The target is a TIGR01244 family phosphatase from Betaproteobacteria. The site is made mostly of loops, with neighbouring strands and the start of a helix, and the binder is a 118-residue nanobody.

Target sequence: MNFPHRWLTEKLAIAGQITPNELAEIEQAGIKSVICNRPDGEGGHQQPTAEELRAAAAALNIQFAYLPISPFGGTPAQAIQLGNLMESMPAPMLVFCASGGRSMGLIGLASQLGHKLPT

Starting nanobody: EVQLVESGGGLVQPGRSLTLSCAASGFTISDYAMGWYRQAPGKQRELVAAIKDEAANYADSVKGRFTISRDNAKNSIYLQMNSLRPEDTALYYCAAAREELGGTTVYWGQGTQVTVSS

Predicted complex (target, then binder):
């Protein structure tokens, strides 16, 4: 994938904001699920909406979930929601926000609460 | 050095208004998510309002009464608090967050006390 990203496990990656065009690269990397942690409208007109990304993901048979979290970080309840998504959605998966930091923090909290990460 | 300095707290009667200010130094607020948290005695710190890029978000308990704003020229954010209630009594904190691929850094102010009482 030619955009900034980091693999946390063999089956779990984080990234900053992705575009509909980058979903083709995500599909070719073998990723089966994408989870969006960035609230719609946060980055203005240049930010793709979750609906636009969902449609592009559906066209490539990539499952898509929208779990927006505050720029100041997520709550334990949101970490449980993310943990449940990571356990139920097909791996490998990509979790993203604006720069990846919120997603990484929430994944860490989900792991601390006992959720399994895709491996 | 990064600093967030809150001001404008005080004792006010129910139904009145108050404006909080937070002046930032050591960084440019336009690059950060900025927000207000509050903590009442014996309660957990809760998000009141946040502003990032072009979007503002509010807690349900304050929606329609409080307004967050940003002044990049003064490197400051504000919280306009209208129709104040006794349950708004709390220590109010300014917060700043910057997200990168490696994680999120959060800075906190010292807080300013708001007391709503007859």
């Amino acid at each position: 994938m030619n955009f900034p990203h980091r693999w946390l496990t063999e089956k779990l990656a984080i990234a900053g904001q992705i575009t509909p065009n980058e979903l083709a690269e995500i599909e070719q990397a073998g990723i089966k699920s994408v989870i969006c942690n960035r609230p719609d409208g946060e980055g203005g007109h240049q930010q793709p909406t979750a609906e636009e990304l969902r449609a592009a993901a559906a066209a490539l048979n990539i499952q898509f979930a929208y779990l927006p979290i505050s720029p100041f970080g997520g709550t334990p309840a949101q970490a449980i929601q993310l943990g449940n998504l990571m356990e139920s959605m097909p791996a490998p998966m990509l979790v993203f926000c604006a720069s990846g930091g919120r997603s990484m923090g929430l994944i860490g909290l989900a792991s601390q609460l006992g959720h399994k990460l895709p491996t | 050095e990064v600093q967030l300095v809150e001001s404008g707290g005080g004792l006010v009667q129910p139904g009145r208004s108050l404006t909080l200010s937070c002046a930032a130094s050591g960084f440019t607020i336009s690059d950060y998510a900025m927000g207000w948290y509050r903590q009442a005695p014996g309660k957990q710190r809760e998000l009141v309002a946040a502003i990032k890029d072009e979007a503002a978000n509010y807690a349900d308990s304050v929606k329609g009464r409080f307004t967050i704003s940003r002044d990049n020229a003064k490197n400051s954010i504000y919280l306009q608090m209208n129709s104040l209630r006794p349950e708004d009594t709390a220590l109010y904190y300014c917060a700043a967050a910057r997200e990168e691929l490696g994680g999120t850094t959060v800075y906190w102010g010292q807080g300013t006390q708001v007391t709503v009482s007859s």

All structures and binding effects here are computed, and would need checking by experiment. Numbering is sequential along each chain and follows no antibody scheme.

In the starting model, binder residues A33, Y37, A50, A95 and A97 gather around target F72. CDR3 lies along target residues A98 to R102, where a loop enters a helix. Each mutant is compared with the parent sequence, meaning the best design up to that point.

G35Y puts a tyrosine in CDR1, where the glycine only grazes target F72. When binding is modelled for this mutant, the result is a loss relative to the parent sequence. The complex has no reliable predicted arrangement, so any reason is an inference, but the ring may take space that the target's phenylalanine needs.

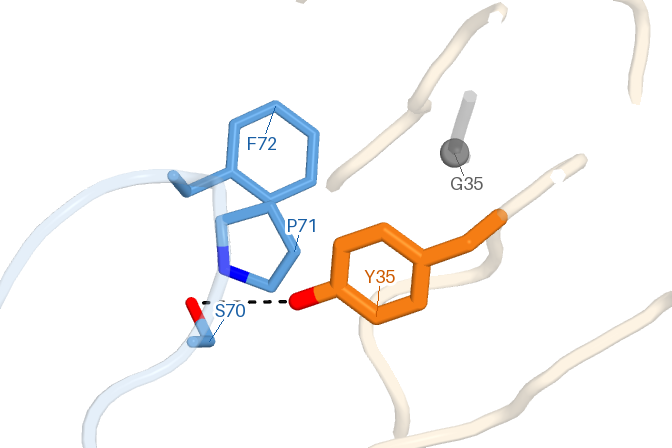
G35Y is shown near target S70, P71 and F72, with the old residue in gray, the new side chain in orange and target residues in blue. Here and below, any dashes link polar atoms that lie close in one sampled model; the text counts only contacts that most of the models share.

E99Y replaces a CDR3 glutamate that hydrogen bonds to the backbone of target A98, S99 and G100 and forms a salt bridge with target R102. Predicted affinity after this substitution is reduced, and the nanobody cannot be placed with confidence. A carboxylate suits a run of backbone NH groups beside an arginine, and a bulky neutral phenol probably cannot stand in for it.

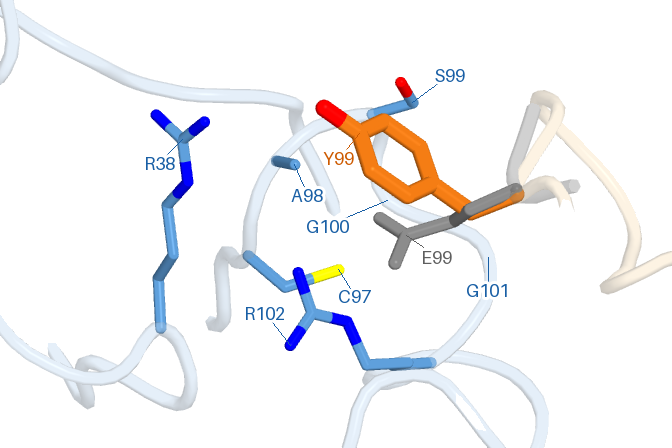
E99Y is overlaid on the parent's pose, with target R38 and C97 to R102.

Consider A33T, at a CDR1 alanine that rests against target P71 and F72. It is predicted to improve binding greatly. The threonine keeps both contacts, and binder T104 gains a hydrogen bond to the backbone of target R102. A slightly larger, branched side chain may fit more snugly against the two rings. A33T joins the parent sequence.

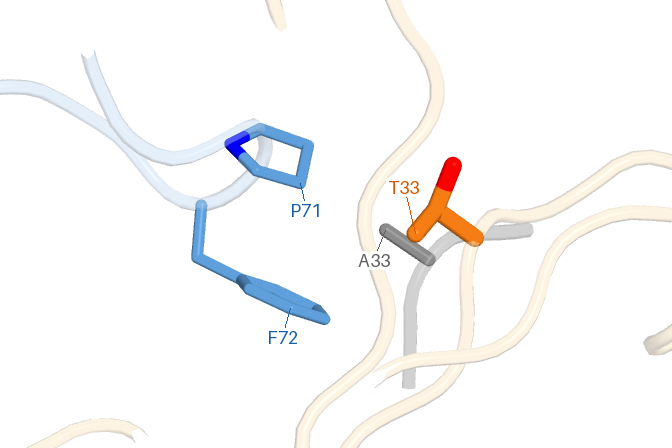
A33T is shown beside target P71 and F72.

E99Q changes the acid to an amide where the glutamate lies against the target loop from C97 onward, bonding to its backbone and pairing with target R102. For this binder, the substitution is expected to hinder binding severely. No dependable pose emerges. Glutamine is nearly the same size and shape as glutamate, so the lost charge is the likely cause.

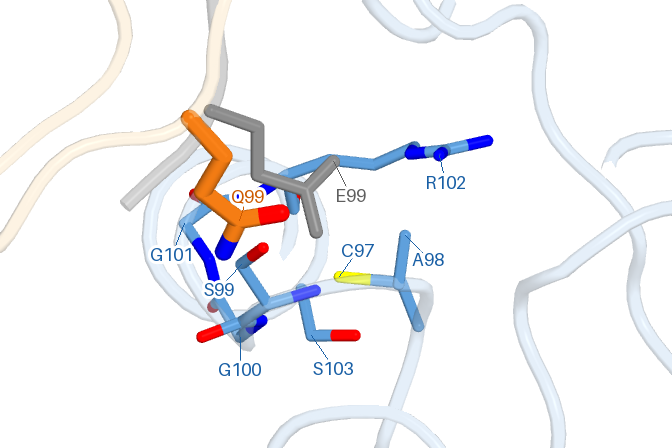
E99Q is overlaid on the parent's pose, with target C97 to S103.

T33L enlarges the side chain that sits against target P71 and F72. This mutant is predicted to be strongly affinity-lowering, and its position on the target is uncertain. With threonine favored over both alanine and leucine, the space seems to accept only a modest increase in size.

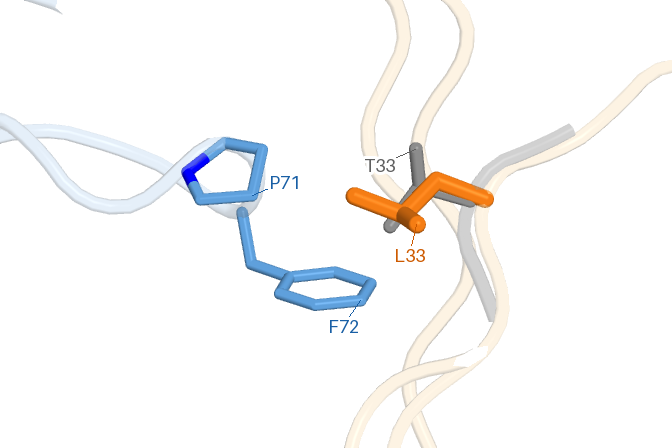
T33L is shown with target P71 and F72.

E99Y comes up again, now with T33 present, replacing the glutamate that holds the target's loop backbone and R102. It is expected to weaken the complex greatly. The model again settles on no clear binding mode, consistent with a need for the carboxylate in either background.

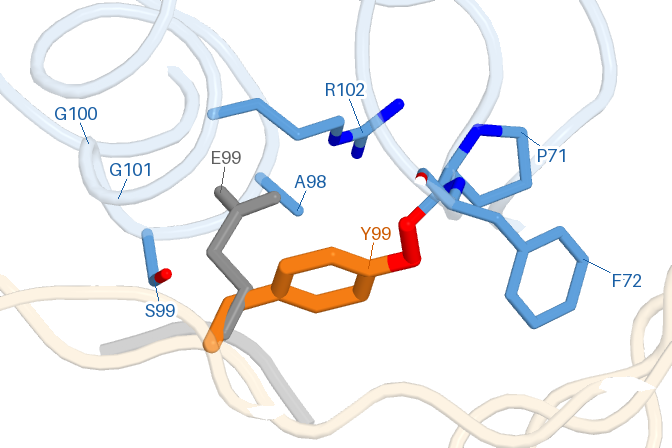
E99Y is shown with target P71, F72 and A98 to R102.

T104L replaces the CDR3 threonine that hydrogen bonds to the backbone of target R102. Here the computed result for binding is a gain over the parent sequence. Leucine gives up the hydrogen bond and lies against that arginine instead. Arginine has a long aliphatic stem, and covering it may be worth more than the polar contact. T104L is carried forward with A33T.

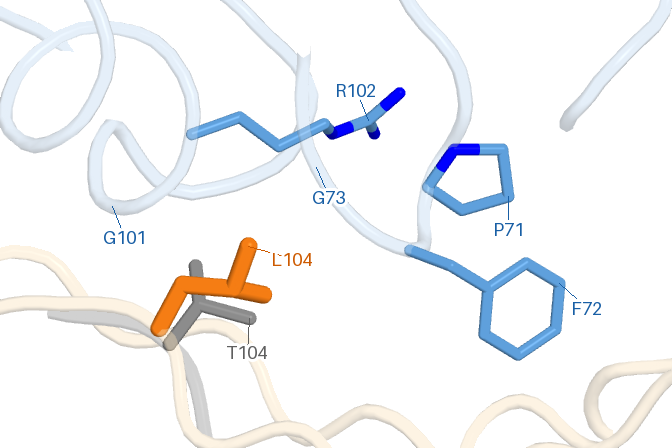
T104L is shown with target P71 to G73, G101 and R102.

G35N adds a polar side chain at the glycine that just reaches target F72. Modelled affinity after this substitution is sharply reduced, with no trustworthy pose. Even asparagine may be too large here, and burying its amide beside a phenyl ring could add a further cost.

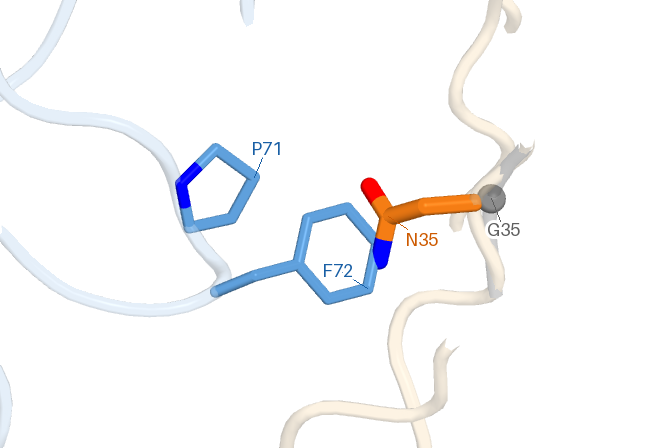
G35N is overlaid on the parent's pose, near target P71 and F72.

Take G102Y, at a CDR3 glycine in marginal contact with target R6 and M104. It is predicted to worsen binding. The tyrosine makes no closer contact with either, while binder E99 loses its contact with target C97 and binder L101 loses a backbone hydrogen bond to target S99. Glycine's flexibility may help the loop seat its neighbours.

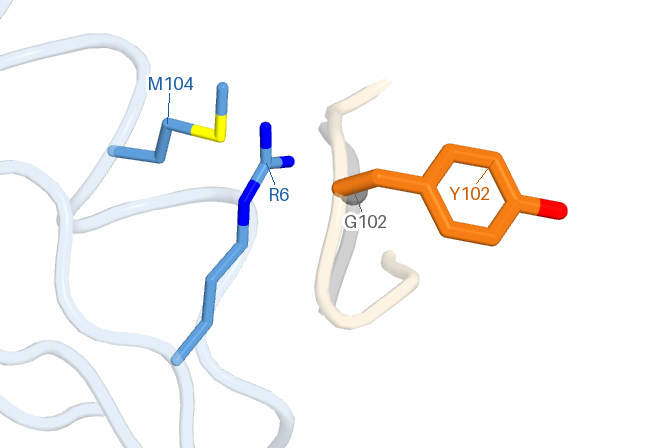
G102Y is shown with target R6 and M104.

G103H changes the adjacent glycine, which brushes target G101 and M104. For this binder, it is about binding-neutral in the prediction. The histidine only skims target G101, and binder E99 picks up a hydrogen bond to the backbone of target R102. There seems to be room for a side chain but little for it to do, and the parent sequence keeps G103.

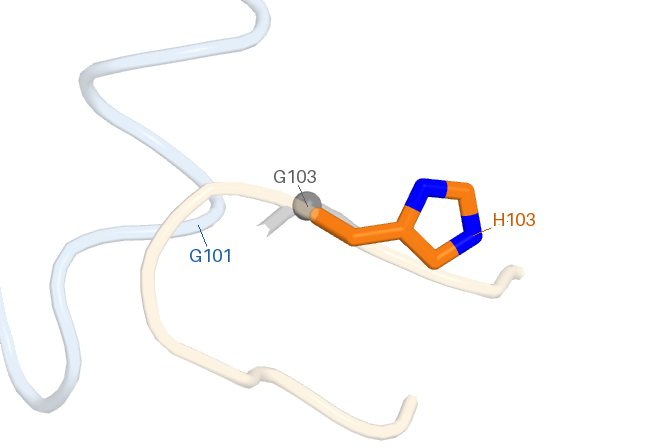
G103H is shown near target G101.

E100N alters a CDR3 residue whose main chain hydrogen bonds to that of target G101. The mutant is computed to be affinity-enhancing. That bond persists, and binder L101 gains a contact with target P4 and a hydrogen bond from its backbone to target R6, while losing its backbone bond to target S99. Binder E99 loses its contact with target C97 and its hydrogen bond to target A98. The benefit may come from CDR3 settling differently, though these mixed changes do not clearly explain it. E100N joins A33T+T104L in the parent sequence.

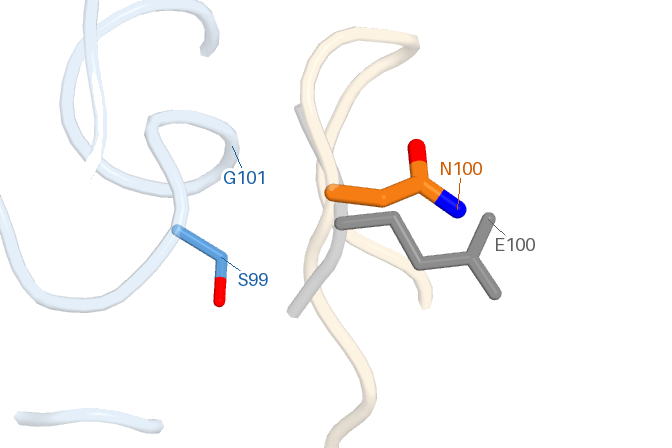
E100N is shown with target S99 and G101.

L104A trims the leucine lying against target R102. This is expected to weaken the complex. Alanine scarcely reaches target G101 and R102. Binder E99 trades a hydrogen bond to target G100 for one to target A98, and binder L101 regains its bond to target S99. The loss supports the idea that position 104 needs enough nonpolar bulk to cover the arginine.

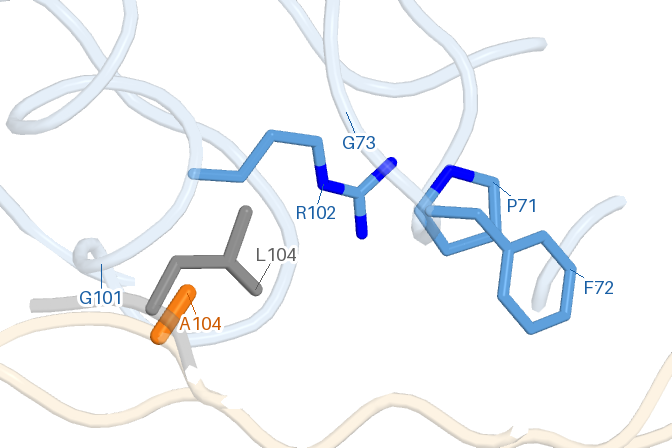
L104A is shown with target P71 to G73, G101 and R102.

N100S shortens the residue that pairs, backbone to backbone, with target G101. Modelled binding comes out roughly level with the parent sequence. Serine keeps that bond, and binder L101 recovers its backbone bond to target S99. The asparagine amide itself appears dispensable, although N100 stays.

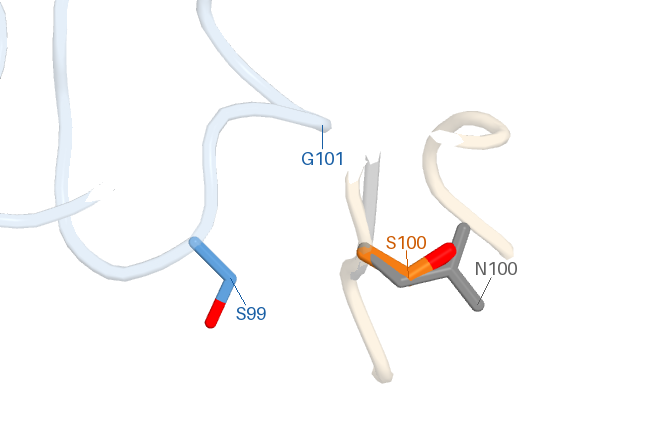
N100S is shown beside target S99 and G101.

G35W places the largest side chain at the glycine on the edge of target F72. Predicted affinity afterward is far lower, and the bound arrangement is unresolved. An indole would plausibly fill the hollow that the target's ring occupies.

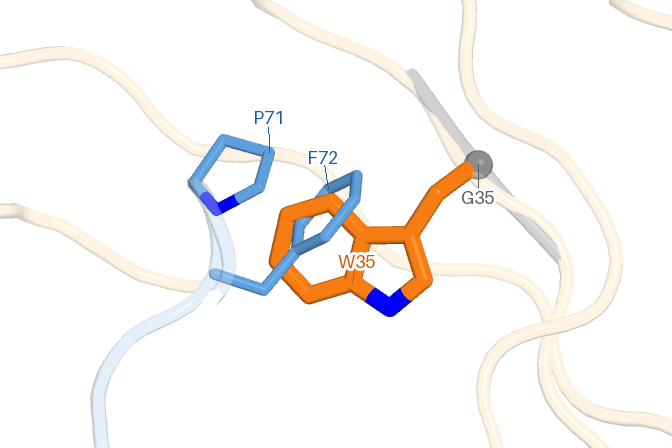
G35W is overlaid on the parent's pose, with target P71 and F72.

Consider A97K, at a CDR3 alanine in contact with target F72. It is predicted to worsen binding by a wide margin, leaving no well-defined pose. Lysine is both long and charged, so crowding, burial of the charge or both could be responsible.

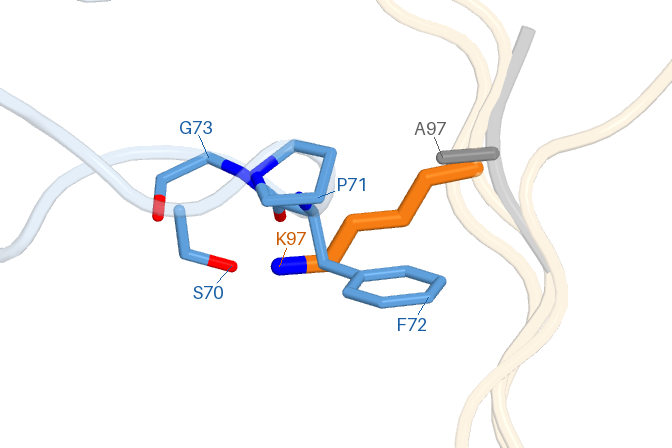
A97K is overlaid on the parent's pose, with target S70 to G73.

L101V shortens the CDR3 leucine that nestles against target P4, H5, R6 and I14 and hydrogen bonds through its backbone to that arginine. For this binder, the substitution is expected to hinder binding greatly. Valine makes only glancing contact with target R6, I14, S99, G101 and M104. Being hydrophobic is apparently not enough without leucine's reach.

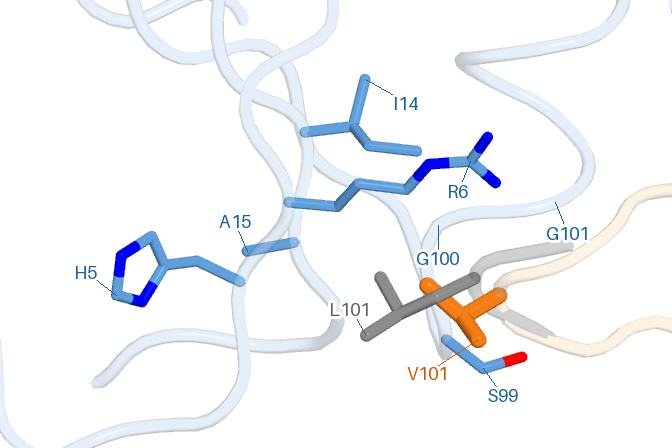
L101V is shown with target H5, R6, I14, A15 and S99 to G101.

M34R changes a CDR1 methionine that has only slight contact with target F72. The mutant is predicted to be affinity-lowering. Arginine touches that ring just as lightly, so the contacts offer no explanation. This position usually points into a nanobody's core, where a charge could disturb the fold.

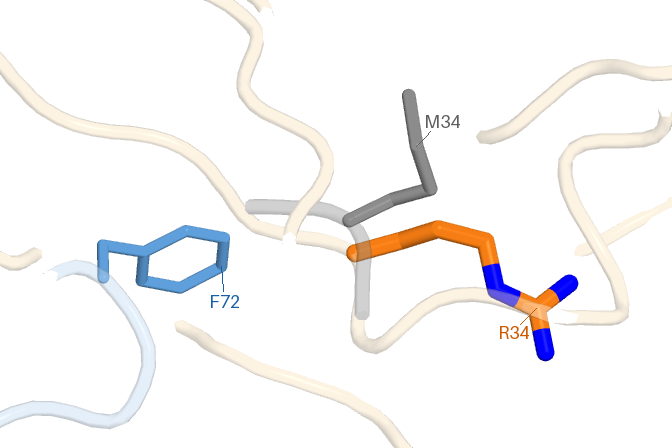
M34R is shown near target F72.

N100D puts a negative charge back on the residue whose backbone bonds to target G101. It is expected to leave the strength of the complex about unchanged. The bond remains, and the parent sequence keeps N100. Since aspartate, serine and asparagine fare alike, glutamate's disadvantage is more likely its length than its charge.

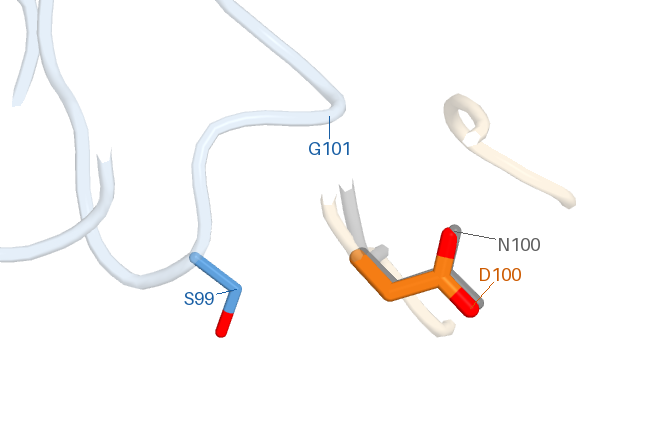
N100D is shown with target S99 and G101.

G35L introduces an aliphatic side chain at the glycine that lightly touches target F72. The computed result for binding is a large loss relative to the parent sequence, without a convincing pose. Aromatic, polar and aliphatic replacements all lose here, which points to a lack of space.

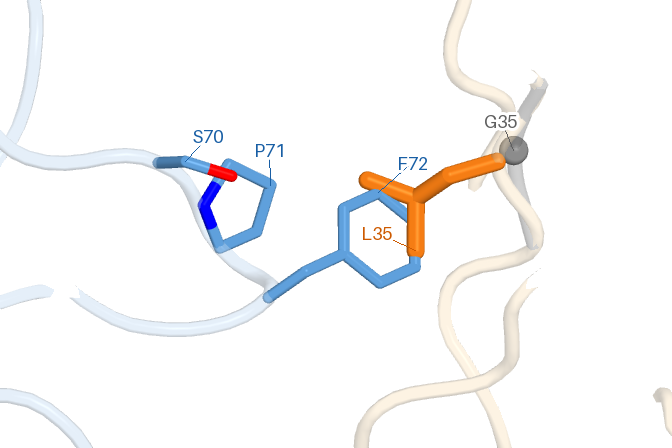
G35L is overlaid on the parent's pose, with target S70, P71 and F72.

The best design in the series is A33T+E100N+T104L. It is predicted to bind far better than the starting nanobody, and its interface is modelled with confidence.

Final sequence: EVQLVESGGGLVQPGRSLTLSCAASGFTISDYTMGWYRQAPGKQRELVAAIKDEAANYADSVKGRFTISRDNAKNSIYLQMNSLRPEDTALYYCAAARENLGGLTVYWGQGTQVTVSS

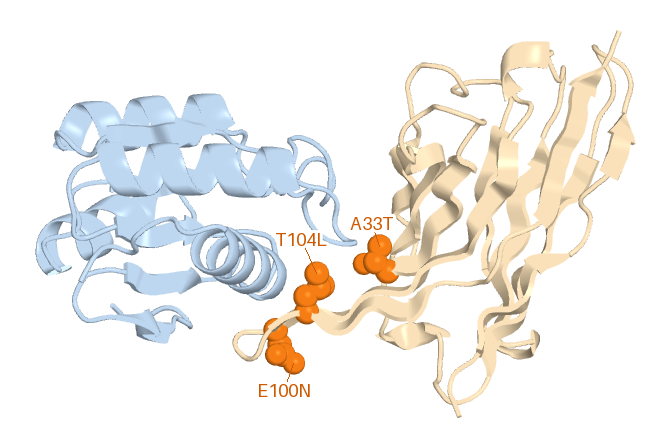
The whole final complex is shown with the target in pale blue, the binder in pale orange and the side chains that differ from the start as orange spheres.

Against this target, the predictions favor a mostly nonpolar pocket for target F72, lined by binder T33, Y37, L47, A50, A95, A97 and V106, with Y37 also hydrogen bonding to target S70. Threonine is the best of the residues tried at binder position 33, while 35 is best left as glycine and 97 as alanine.

In CDR3, they favor glutamate at 99 to meet the target's loop backbone and R102, leucine at 101 to reach target P4, H5, R6 and I14, and leucine at 104 to lie against target R102. Binder position 100 works through its backbone and accepts a short polar residue, whether asparagine, serine or aspartate, and 103 tolerates histidine as well as glycine.

The binder changes they disfavor are added bulk at 35, leucine at 33, long positive side chains at 34 or 97, loss of the carboxylate at 99, tyrosine at 102, and shortening either leucine at 101 or 104.